# A minibinder against a Mor transcription activator family protein

The binder covers a surface made of the target's N-terminal segment, a pair of short strands with their adjoining loops, and the ends of nearby helices. The target is a Mor transcription activator family protein from Spirochaetales, and the binder is a helical chain of 67 residues. All structures and binding effects described here are model predictions, not experimental findings.

Target: MAELNLINEMLTSASVRLGKGEEGTAVKGIRSICKYFGGQMIFLPKFKIDGSETVEELRGVLADAVGDGAAEQILEVLMAQFGGVPLYIPQECRAFRDEVAKEIYERYDGTKETRGDLCREYKMSFSQIYRLYHRAIELKEDALQYKLFDDFNER

Starting design: DDDDDDEEYEEFEREFERLLERASRRGSIDERQREQLRETFRQMREDGASSEHYKKLFEWIRRRYGQ

A model of the two together, with the target as the first chain:
């Protein structure tokens, strides 16, 4: 899923805090953080403090993605586990590379207009869009190859 | 040239380690903070962060621990 150690740690911490069966909610929340803060360095306090614009913005981003209750739980664990020093939030296209690649593959129609829209929406260059498009083709081919092995082994 | 970019990253890494060593000598940084800053630095590398991001991180470290 995510290649980056920080993001994997955030996903794990959020999943544990939210409880069993809430892994999808953790993914939605952390992915929304990467979507809105990707490529930025942010600072979270270790404890709730009044007046932190970053904390309030993060709460809003999370709440839009997963609802107020889950957003507060995720925010609390992120501050406790990762607060007190600067955090670099990776871009969504790096942290959730395969998911983004599949979305680009489904949307890209070969036109410059769509490529431009994708670049703006994902905050990527044309070269990055192109690489992710081909990444999705690789993932599709790998899945087919794996399926052929499963069929063979069942005989 | 790609070799020049690799040397620039190695220079950033050396400066990062110097800053952390200096903060440790002053006793102003604890082990957990050091580990988290190393993770931030690693994530910046993996994401292809710009030289400006590295300079901002170094400035923050100097301000926070380098006094």
């Amino acid at each position: 899923m995510a290649e980056l150690n920080l993001i994997n740690e955030m996903l794990t911490s959020a999943s544990v805090r939210l409880g069993k069966g809430e892994e999808g909610t953790a993914v939605k929340g952390i992915r929304s953080i990467c979507k809105y803060f990707g490529g930025q360095m942010i600072f979270l306090p270790k404890f709730k403090i009044d007046g932190s614009e970053t904390v309030e913005e993060l709460r809003g981003v999370l709440a839009d993605a997963v609802g107020d209750g889950a957003a507060e739980q995720i925010l609390e664990v992120l501050m406790a586990q990762f607060g007190g020093v600067p955090l670099y939030i990776p871009q969504e296209c790096r942290a959730f590379r395969d998911e983004v690649a599949k979305e680009i593959y489904e949307r890209y129609d070969g036109t410059k207009e769509t490529r431009g829209d994708l670049c703006r929406e994902y905050k990527m260059s044309f070269s990055q869009i192109y690489r992710l498009y081909h990444r999705a083709i690789e993932l599709k081919e790998d899945a087919l190859q794996y399926k052929l092995f499963d069929d063979f082994n069942e005989r | 040239d790609d070799d020049d970019d690799d040397e620039e990253y190695e220079e950033f890494e050396r400066e990062f380690e110097r800053l952390l060593e200096r903060a440790s000598r002053r006793g102003s940084i604890d082990e957990r903070q050091r580990e988290q800053l190393r993770e931030t630095f690693r994530q910046m590398r993996e994401d292809g962060a710009s030289s400006e991001h590295y300079k901002k991180l170094f400035e923050w470290i100097r301000r926070r621990y380098g006094q």

Every mutation is in the binder and is made on the best design so far, initially the starting design.

## The face of helix 2

The first design has glutamate in place of Arg32 and lysine in place of Leu37. Arg32 hydrogen-bonds to the backbone of target Gln81, near the like charge of target Lys46, and Leu37 rests on target Val85. This binder is predicted to bind far more weakly than the starting design. No reliable pose emerges, and a charge against the nonpolar valine may be part of the cost.

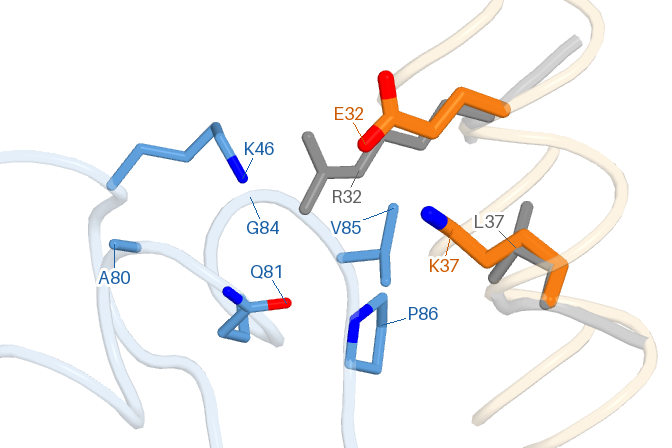
Glutamate 32 and lysine 37 near target Lys46, Gln81 and Val85, with old side chains gray, new ones orange and target residues blue. In every panel, a dashed line is a polar contact in that particular model; the text goes by what most predictions agree on, which may be fewer bonds.

Next come methionine in place of Gln33, phenylalanine in place of Met44 and valine in place of Glu46. The old residues contact, respectively, the target's Val85, its Met41 and Tyr88, and its Arg94. With these mutations, predicted binding weakens sharply. The binder cannot be placed with confidence, and no single mutation can be blamed.

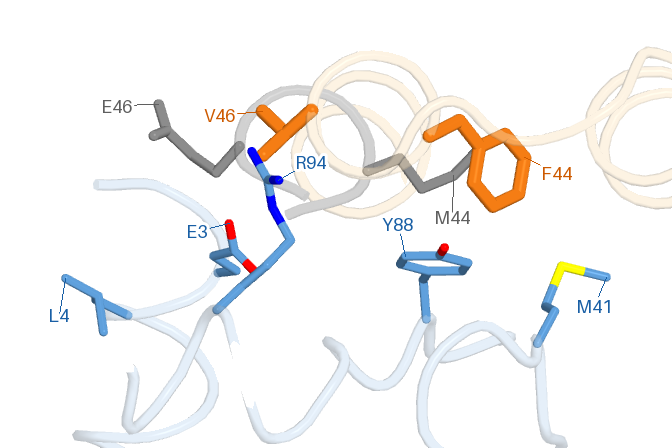
Phenylalanine 44 and valine 46 near target Met41, Tyr88 and Arg94.

Phenylalanine in place of Met44 returns, with tyrosine in place of Leu37 and glutamate in place of Asp47. Asp47 hydrogen-bonds to target Tyr88 and the Gln91 backbone. The model suggests this binder may well bind far less avidly. Its pose is again uncertain. Both designs with Phe44 fare poorly, so a rigid ring may fit worse than flexible methionine, though it is never tested alone.

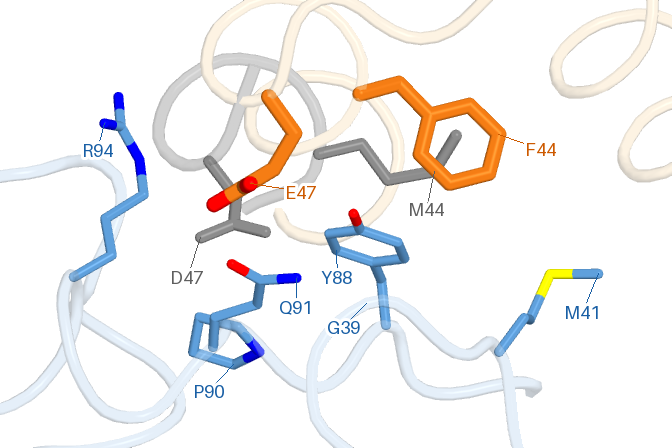
Glutamate 47 and phenylalanine 44 near target Met41, Tyr88 and Gln91.

Another design puts methionine in place of Arg32 and arginine in place of Glu46, whose backbone bonds to target Arg94. Relative to the starting design, it is predicted to be about an equivalent binder. Arg46 forms a salt bridge with target Glu3, but Met32 makes no lasting contact and binder Gln43 leaves target Leu6. Gains and losses may cancel.

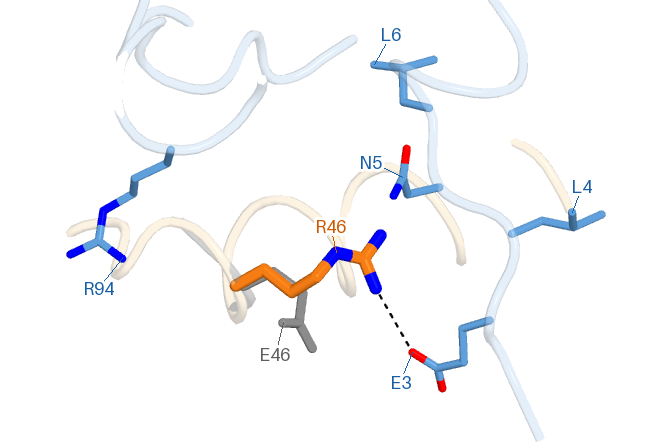
Arginine 46 near target Glu3 and Arg94.

Glutamate in place of Gln33, which lies on target Val85, is paired with serine in place of Thr40, which bonds to the backbone of target Pro86. This variant is predicted to be a far stronger binder and becomes the best design so far. Glu33 keeps the valine contact, while Ser40 touches target Tyr88 and bonds to its backbone. Binder Gln36 trades its bond to target Gln81 for backbone bonds to target Phe82, Val85 and Pro86. Serine, lacking threonine's methyl group, may let the helix settle closer, although the two mutations are not separated.

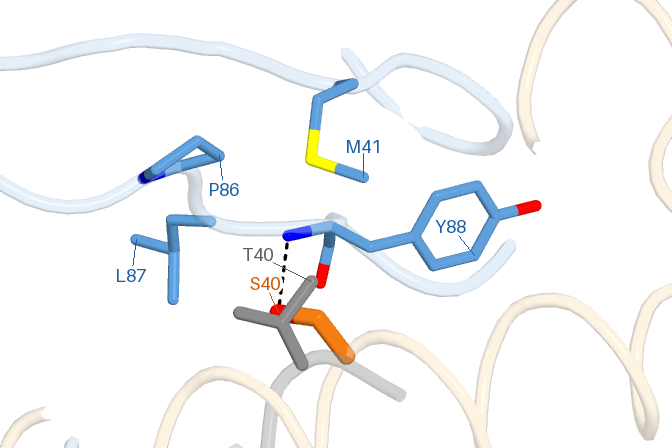
Serine 40 near target Pro86, Leu87 and Tyr88.

## Helix 1

Arginine goes in place of Glu11, which has no stable contact with the target. Predicted binding is about as strong as that of the best design so far, and the mutation is not kept. Arg11 is also out of contact, which probably explains why the charge reversal matters little.

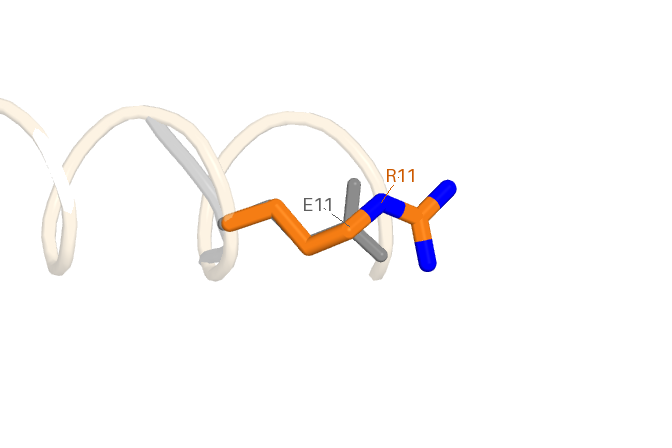
Arginine 11, with no target residue near enough to be drawn.

## Between the target's N-terminal segment and Tyr88

This design has tyrosine in place of Gln43, tryptophan in place of Glu46 and serine in place of Asp47. Gln43 touches the target's Glu3, Tyr88 and Arg94, and Glu46 sits near the like charge of that Glu3. Asp47 bonds to target Tyr88 and forms a salt bridge with target Arg94. With these mutations, predicted binding improves, and all three are carried forward. The pose shifts, and Tyr43 lies against the target's Leu4, Asn5, Leu6 and Leu87 while hydrogen-bonding to its Glu9. Trp46 rests on target Glu3, and Ser47 on target Tyr88 and Pro90. The added nonpolar contact and relief of charge repulsion plausibly outweigh the lost salt bridge.

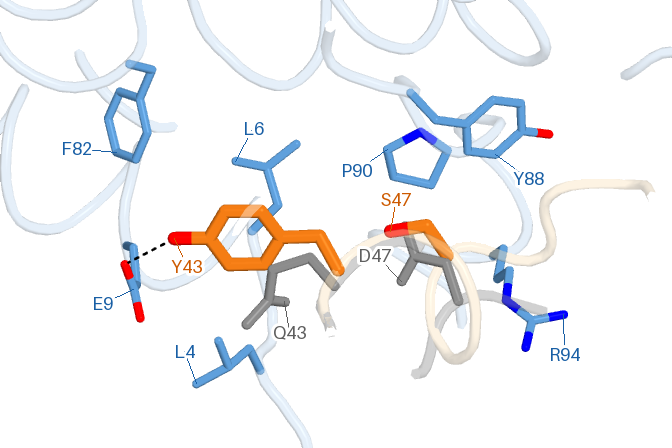
Tyrosine 43 and serine 47 near target Leu4, Leu6, Glu9, Tyr88 and Pro90.

Aspartate in place of Ser47 comes with alanine in place of Glu39, which touches target Leu4, and leucine in place of Gly66, which has no steady contact. By prediction, the binder may well bind far less avidly. Ala39 meets target Leu6 and Asp47 regains its salt bridge, but the pose moves and binder residues Gln36, Ser40 and Arg42 each lose a contact. The salt bridge apparently does not compensate.

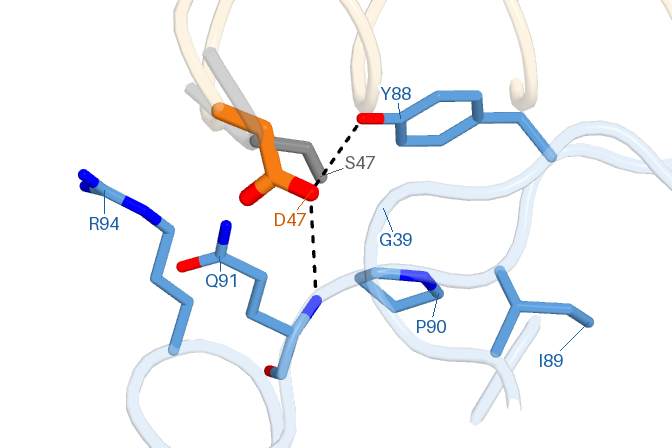
Aspartate 47 near target Tyr88, Gln91 and Arg94.

Glutamine goes in place of Glu13, which is off the interface, and glutamate in place of Met44, which lies on target Met41 and Tyr88. Relative to the best design so far, these make a much poorer predicted binder. No dependable pose is found. Burying a carboxylate against those nonpolar side chains is the likelier cause.

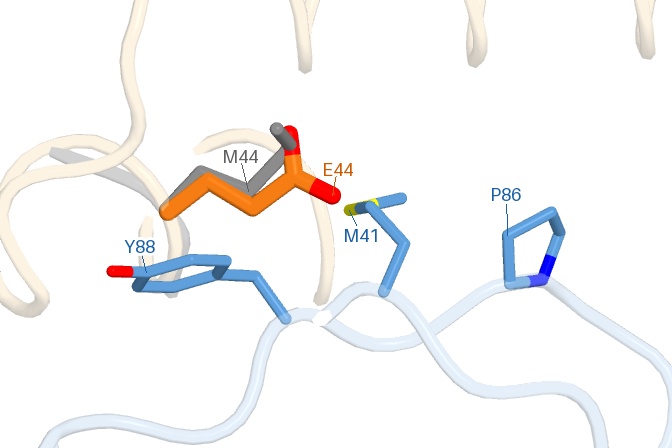
Glutamate 44 near target Met41, Pro86 and Tyr88.

The next design has glutamate in place of both Tyr43 and Trp46, the aromatic pair on the target's N-terminal segment. This variant is predicted to be a far weaker binder. In a shifted pose, both glutamates form salt bridges with target Arg94, and binder Arg42 leaves target Leu4. Exposed ion pairs seem a poor exchange for the tyrosine's broad contact.

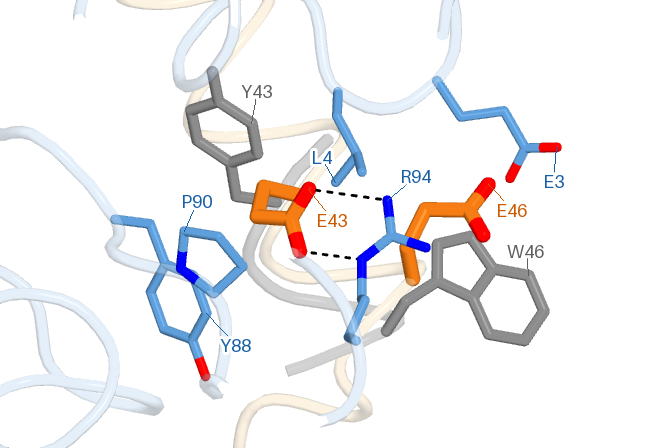
Glutamates 43 and 46 near target Glu3, Leu4 and Arg94.

## The strand face and the end of helix 2

Lysine in place of Leu37, tryptophan in place of Ser47 and phenylalanine in place of Trp60 are tried together. The old residues cover, respectively, the target's Val85, its Tyr88 and Pro90, and its Phe43 and Pro86. This binder is computed to bind far more weakly than the best design so far. The model settles on no pose. Lys37 is again suspect, but the other mutations may contribute.

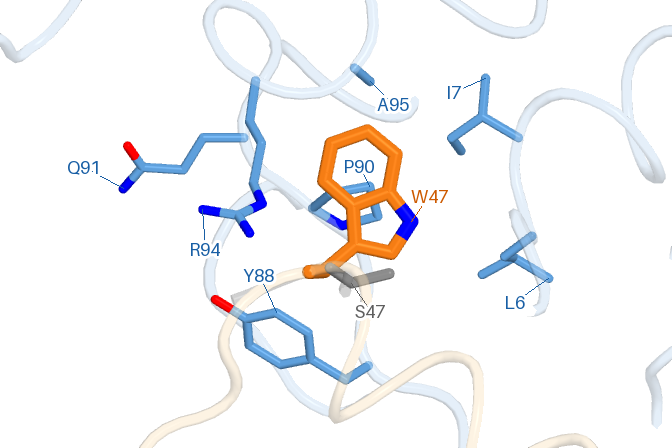
Tryptophan 47 near target Tyr88, Pro90 and Arg94.

Glutamate in place of Tyr43 and Trp46 recurs, now with lysine in place of Arg45, which only grazes target Arg94. With these mutations, predicted binding falls steeply. The pose changes and Glu43 pairs with target Arg94, while Glu46 and Lys45 make little or no contact. Loss of the aromatic contacts is again the probable reason.

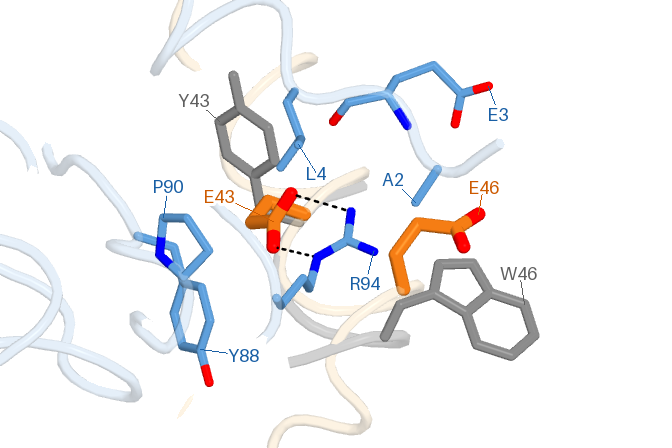
Glutamates 43 and 46 near target Glu3, Tyr88 and Arg94.

Alanine in place of Tyr43 accompanies glutamate in place of Trp46 and leucine in place of His53. The histidine bonds to the backbone of target Gly39 and touches target Met41 and Tyr88. The binder may well bind less avidly, according to the model. In the altered pose, Ala43 reaches only target Leu6 and Tyr88, Glu46 touches target Leu4, and Leu53 keeps the packing without the hydrogen bond. The decline is milder than with Glu43, perhaps because alanine brings no charge.

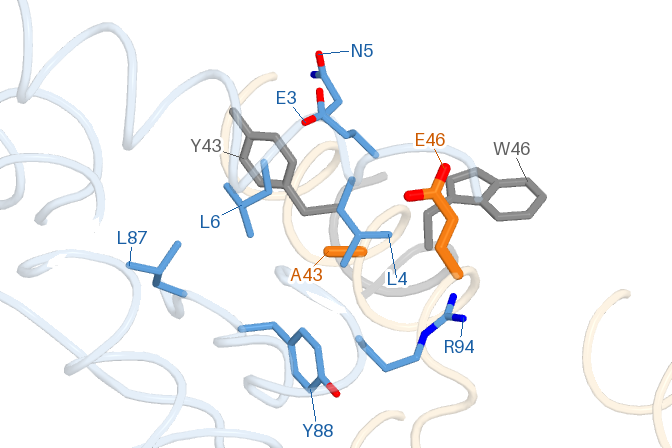
Alanine 43 and glutamate 46 near target Leu4, Leu6 and Tyr88.

Glutamate in place of Tyr43 is then tested alone, removing the ring that contacts target Leu6 and Glu9. Relative to the best design so far, it makes a far poorer predicted binder. No trustworthy pose remains, so this mutation suffices for a large loss. A carboxylate probably suits neither the leucines nor the target's own glutamate.

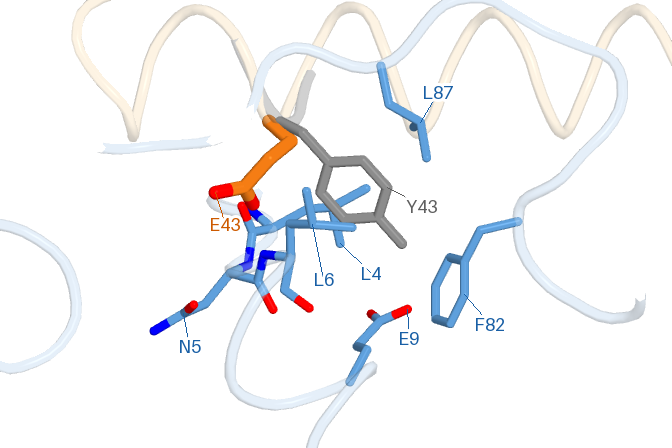
Glutamate 43 near target Leu4, Leu6, Glu9 and Leu87.

Threonine goes in place of Arg42, which lies on target Leu4, with isoleucine in place of Tyr43 and lysine in place of Trp46. This variant is a much weaker binder in the prediction. Its placement is unresolved. Isoleucine lacks tyrosine's reach and hydroxyl, which may matter, but all three mutations alter contacts with the N-terminal segment.

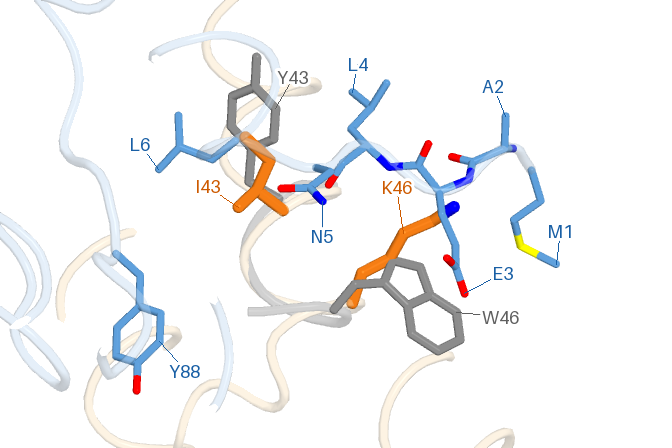
Isoleucine 43 and lysine 46 near target Glu3, Leu4 and Leu6.

## Around target Pro86, Pro90 and Arg94

Tryptophan in place of Ser47, beside target Pro90, is combined with aspartate in place of Glu39, on target Leu4, and lysine in place of the noncontacting Glu13. This binder is predicted to bind more weakly than the best design so far. Trp47 spreads across the target's Asn5, Ile7, Tyr88, Pro90, Arg94 and Ala95. However, Asp39 loses contact and binder Trp46 loses its backbone bond to target Arg94, so the wider coverage may come at its neighbors' expense.

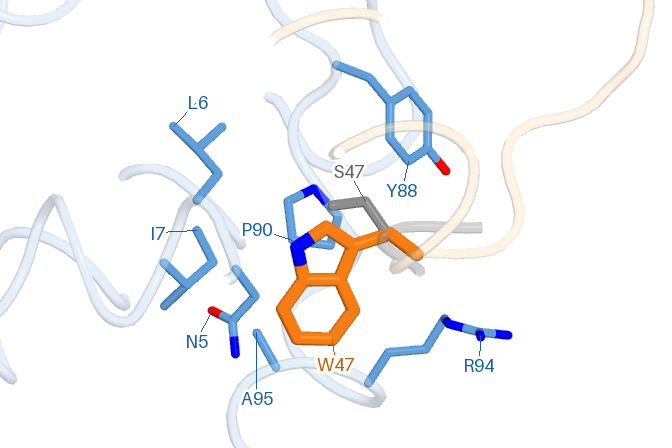
Tryptophan 47 near target Ile7, Tyr88, Pro90 and Arg94.

Glutamate in place of Trp46, on target Glu3, and aspartate in place of Ser47, on target Tyr88 and Pro90, restore the starting residues. With this pair, modelled binding weakens. Asp47 recovers its salt bridge to target Arg94, but the pose shifts and binder Ser40 and Arg42 lose contacts. Since Tyr43 is retained, the Trp46 and Ser47 pair appears to have value of its own.

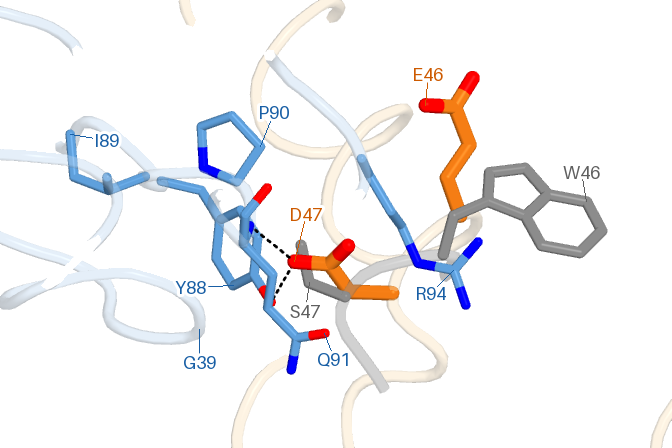
Aspartate 47 and glutamate 46 near target Tyr88, Gln91 and Arg94.

Threonine goes in place of Ser40, which now bonds to the backbone of target Pro86. The model indicates that the binder may well bind far less avidly. The pose becomes uncertain, although threonine was accommodated in the starting design. The present arrangement seems to leave no room for its methyl group.

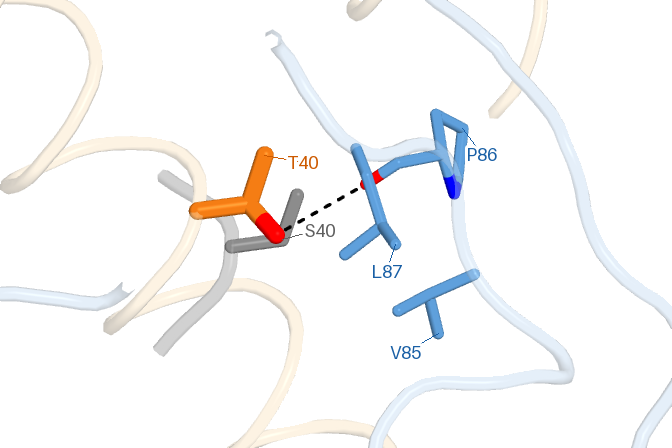
Threonine 40 near target Val85, Pro86 and Leu87.

Arginine goes in place of Gly48, a loop residue that just brushes target Tyr88 and Arg94. Relative to the best design so far, this makes a better predicted binder, and it is kept. Arg48 lies against target Arg94 despite their like charges, and binder Trp46 gains contacts with target Asn5 and Arg94. Arginine side chains can stack, and the added packing may outweigh the repulsion.

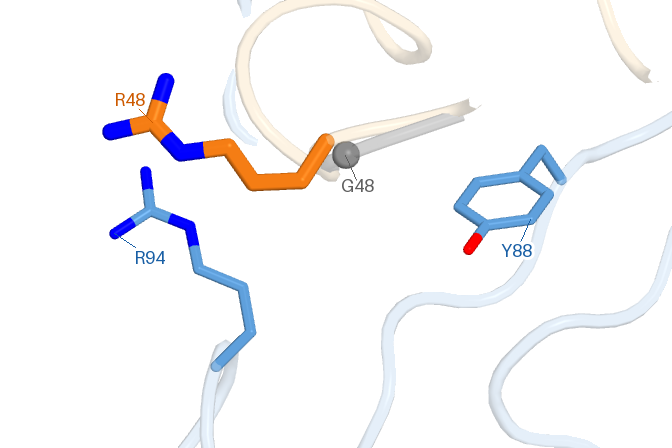
Arginine 48 near target Tyr88 and Arg94.

## The whole interface

The Arg48 design is the best overall, with a confidently modelled interface and far stronger predicted binding than the starting design. It carries Glu33, Ser40, Tyr43, Trp46, Ser47 and Arg48.

Final design: DDDDDDEEYEEFEREFERLLERASRRGSIDEREREQLRESFRYMRWSRASSEHYKKLFEWIRRRYGQ

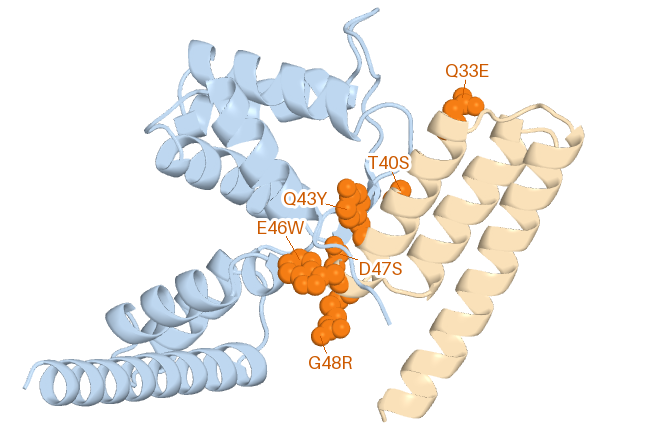
The final complex, with the target pale blue, the binder pale orange and side chains that differ from the start as orange spheres.

The predictions favor tyrosine at binder position 43, covering the target's N-terminal leucines and bonding to its Glu9, and serine at position 40, against the target's Pro86 backbone. They also favor tryptophan at 46 together with serine at 47, and arginine at 48 alongside target Arg94. Binder Leu37, Met44, His53, Leu57 and Trp60 cover the strand face with largely nonpolar contacts, while Gln36 bonds to the target backbone.

The clearest things to avoid are glutamate at 43 and threonine at 40 in this arrangement. On the weaker evidence of combined mutations, the predictions also disfavor charge at 37 or 44, phenylalanine at 44, and giving up packing for salt bridges to target Arg94.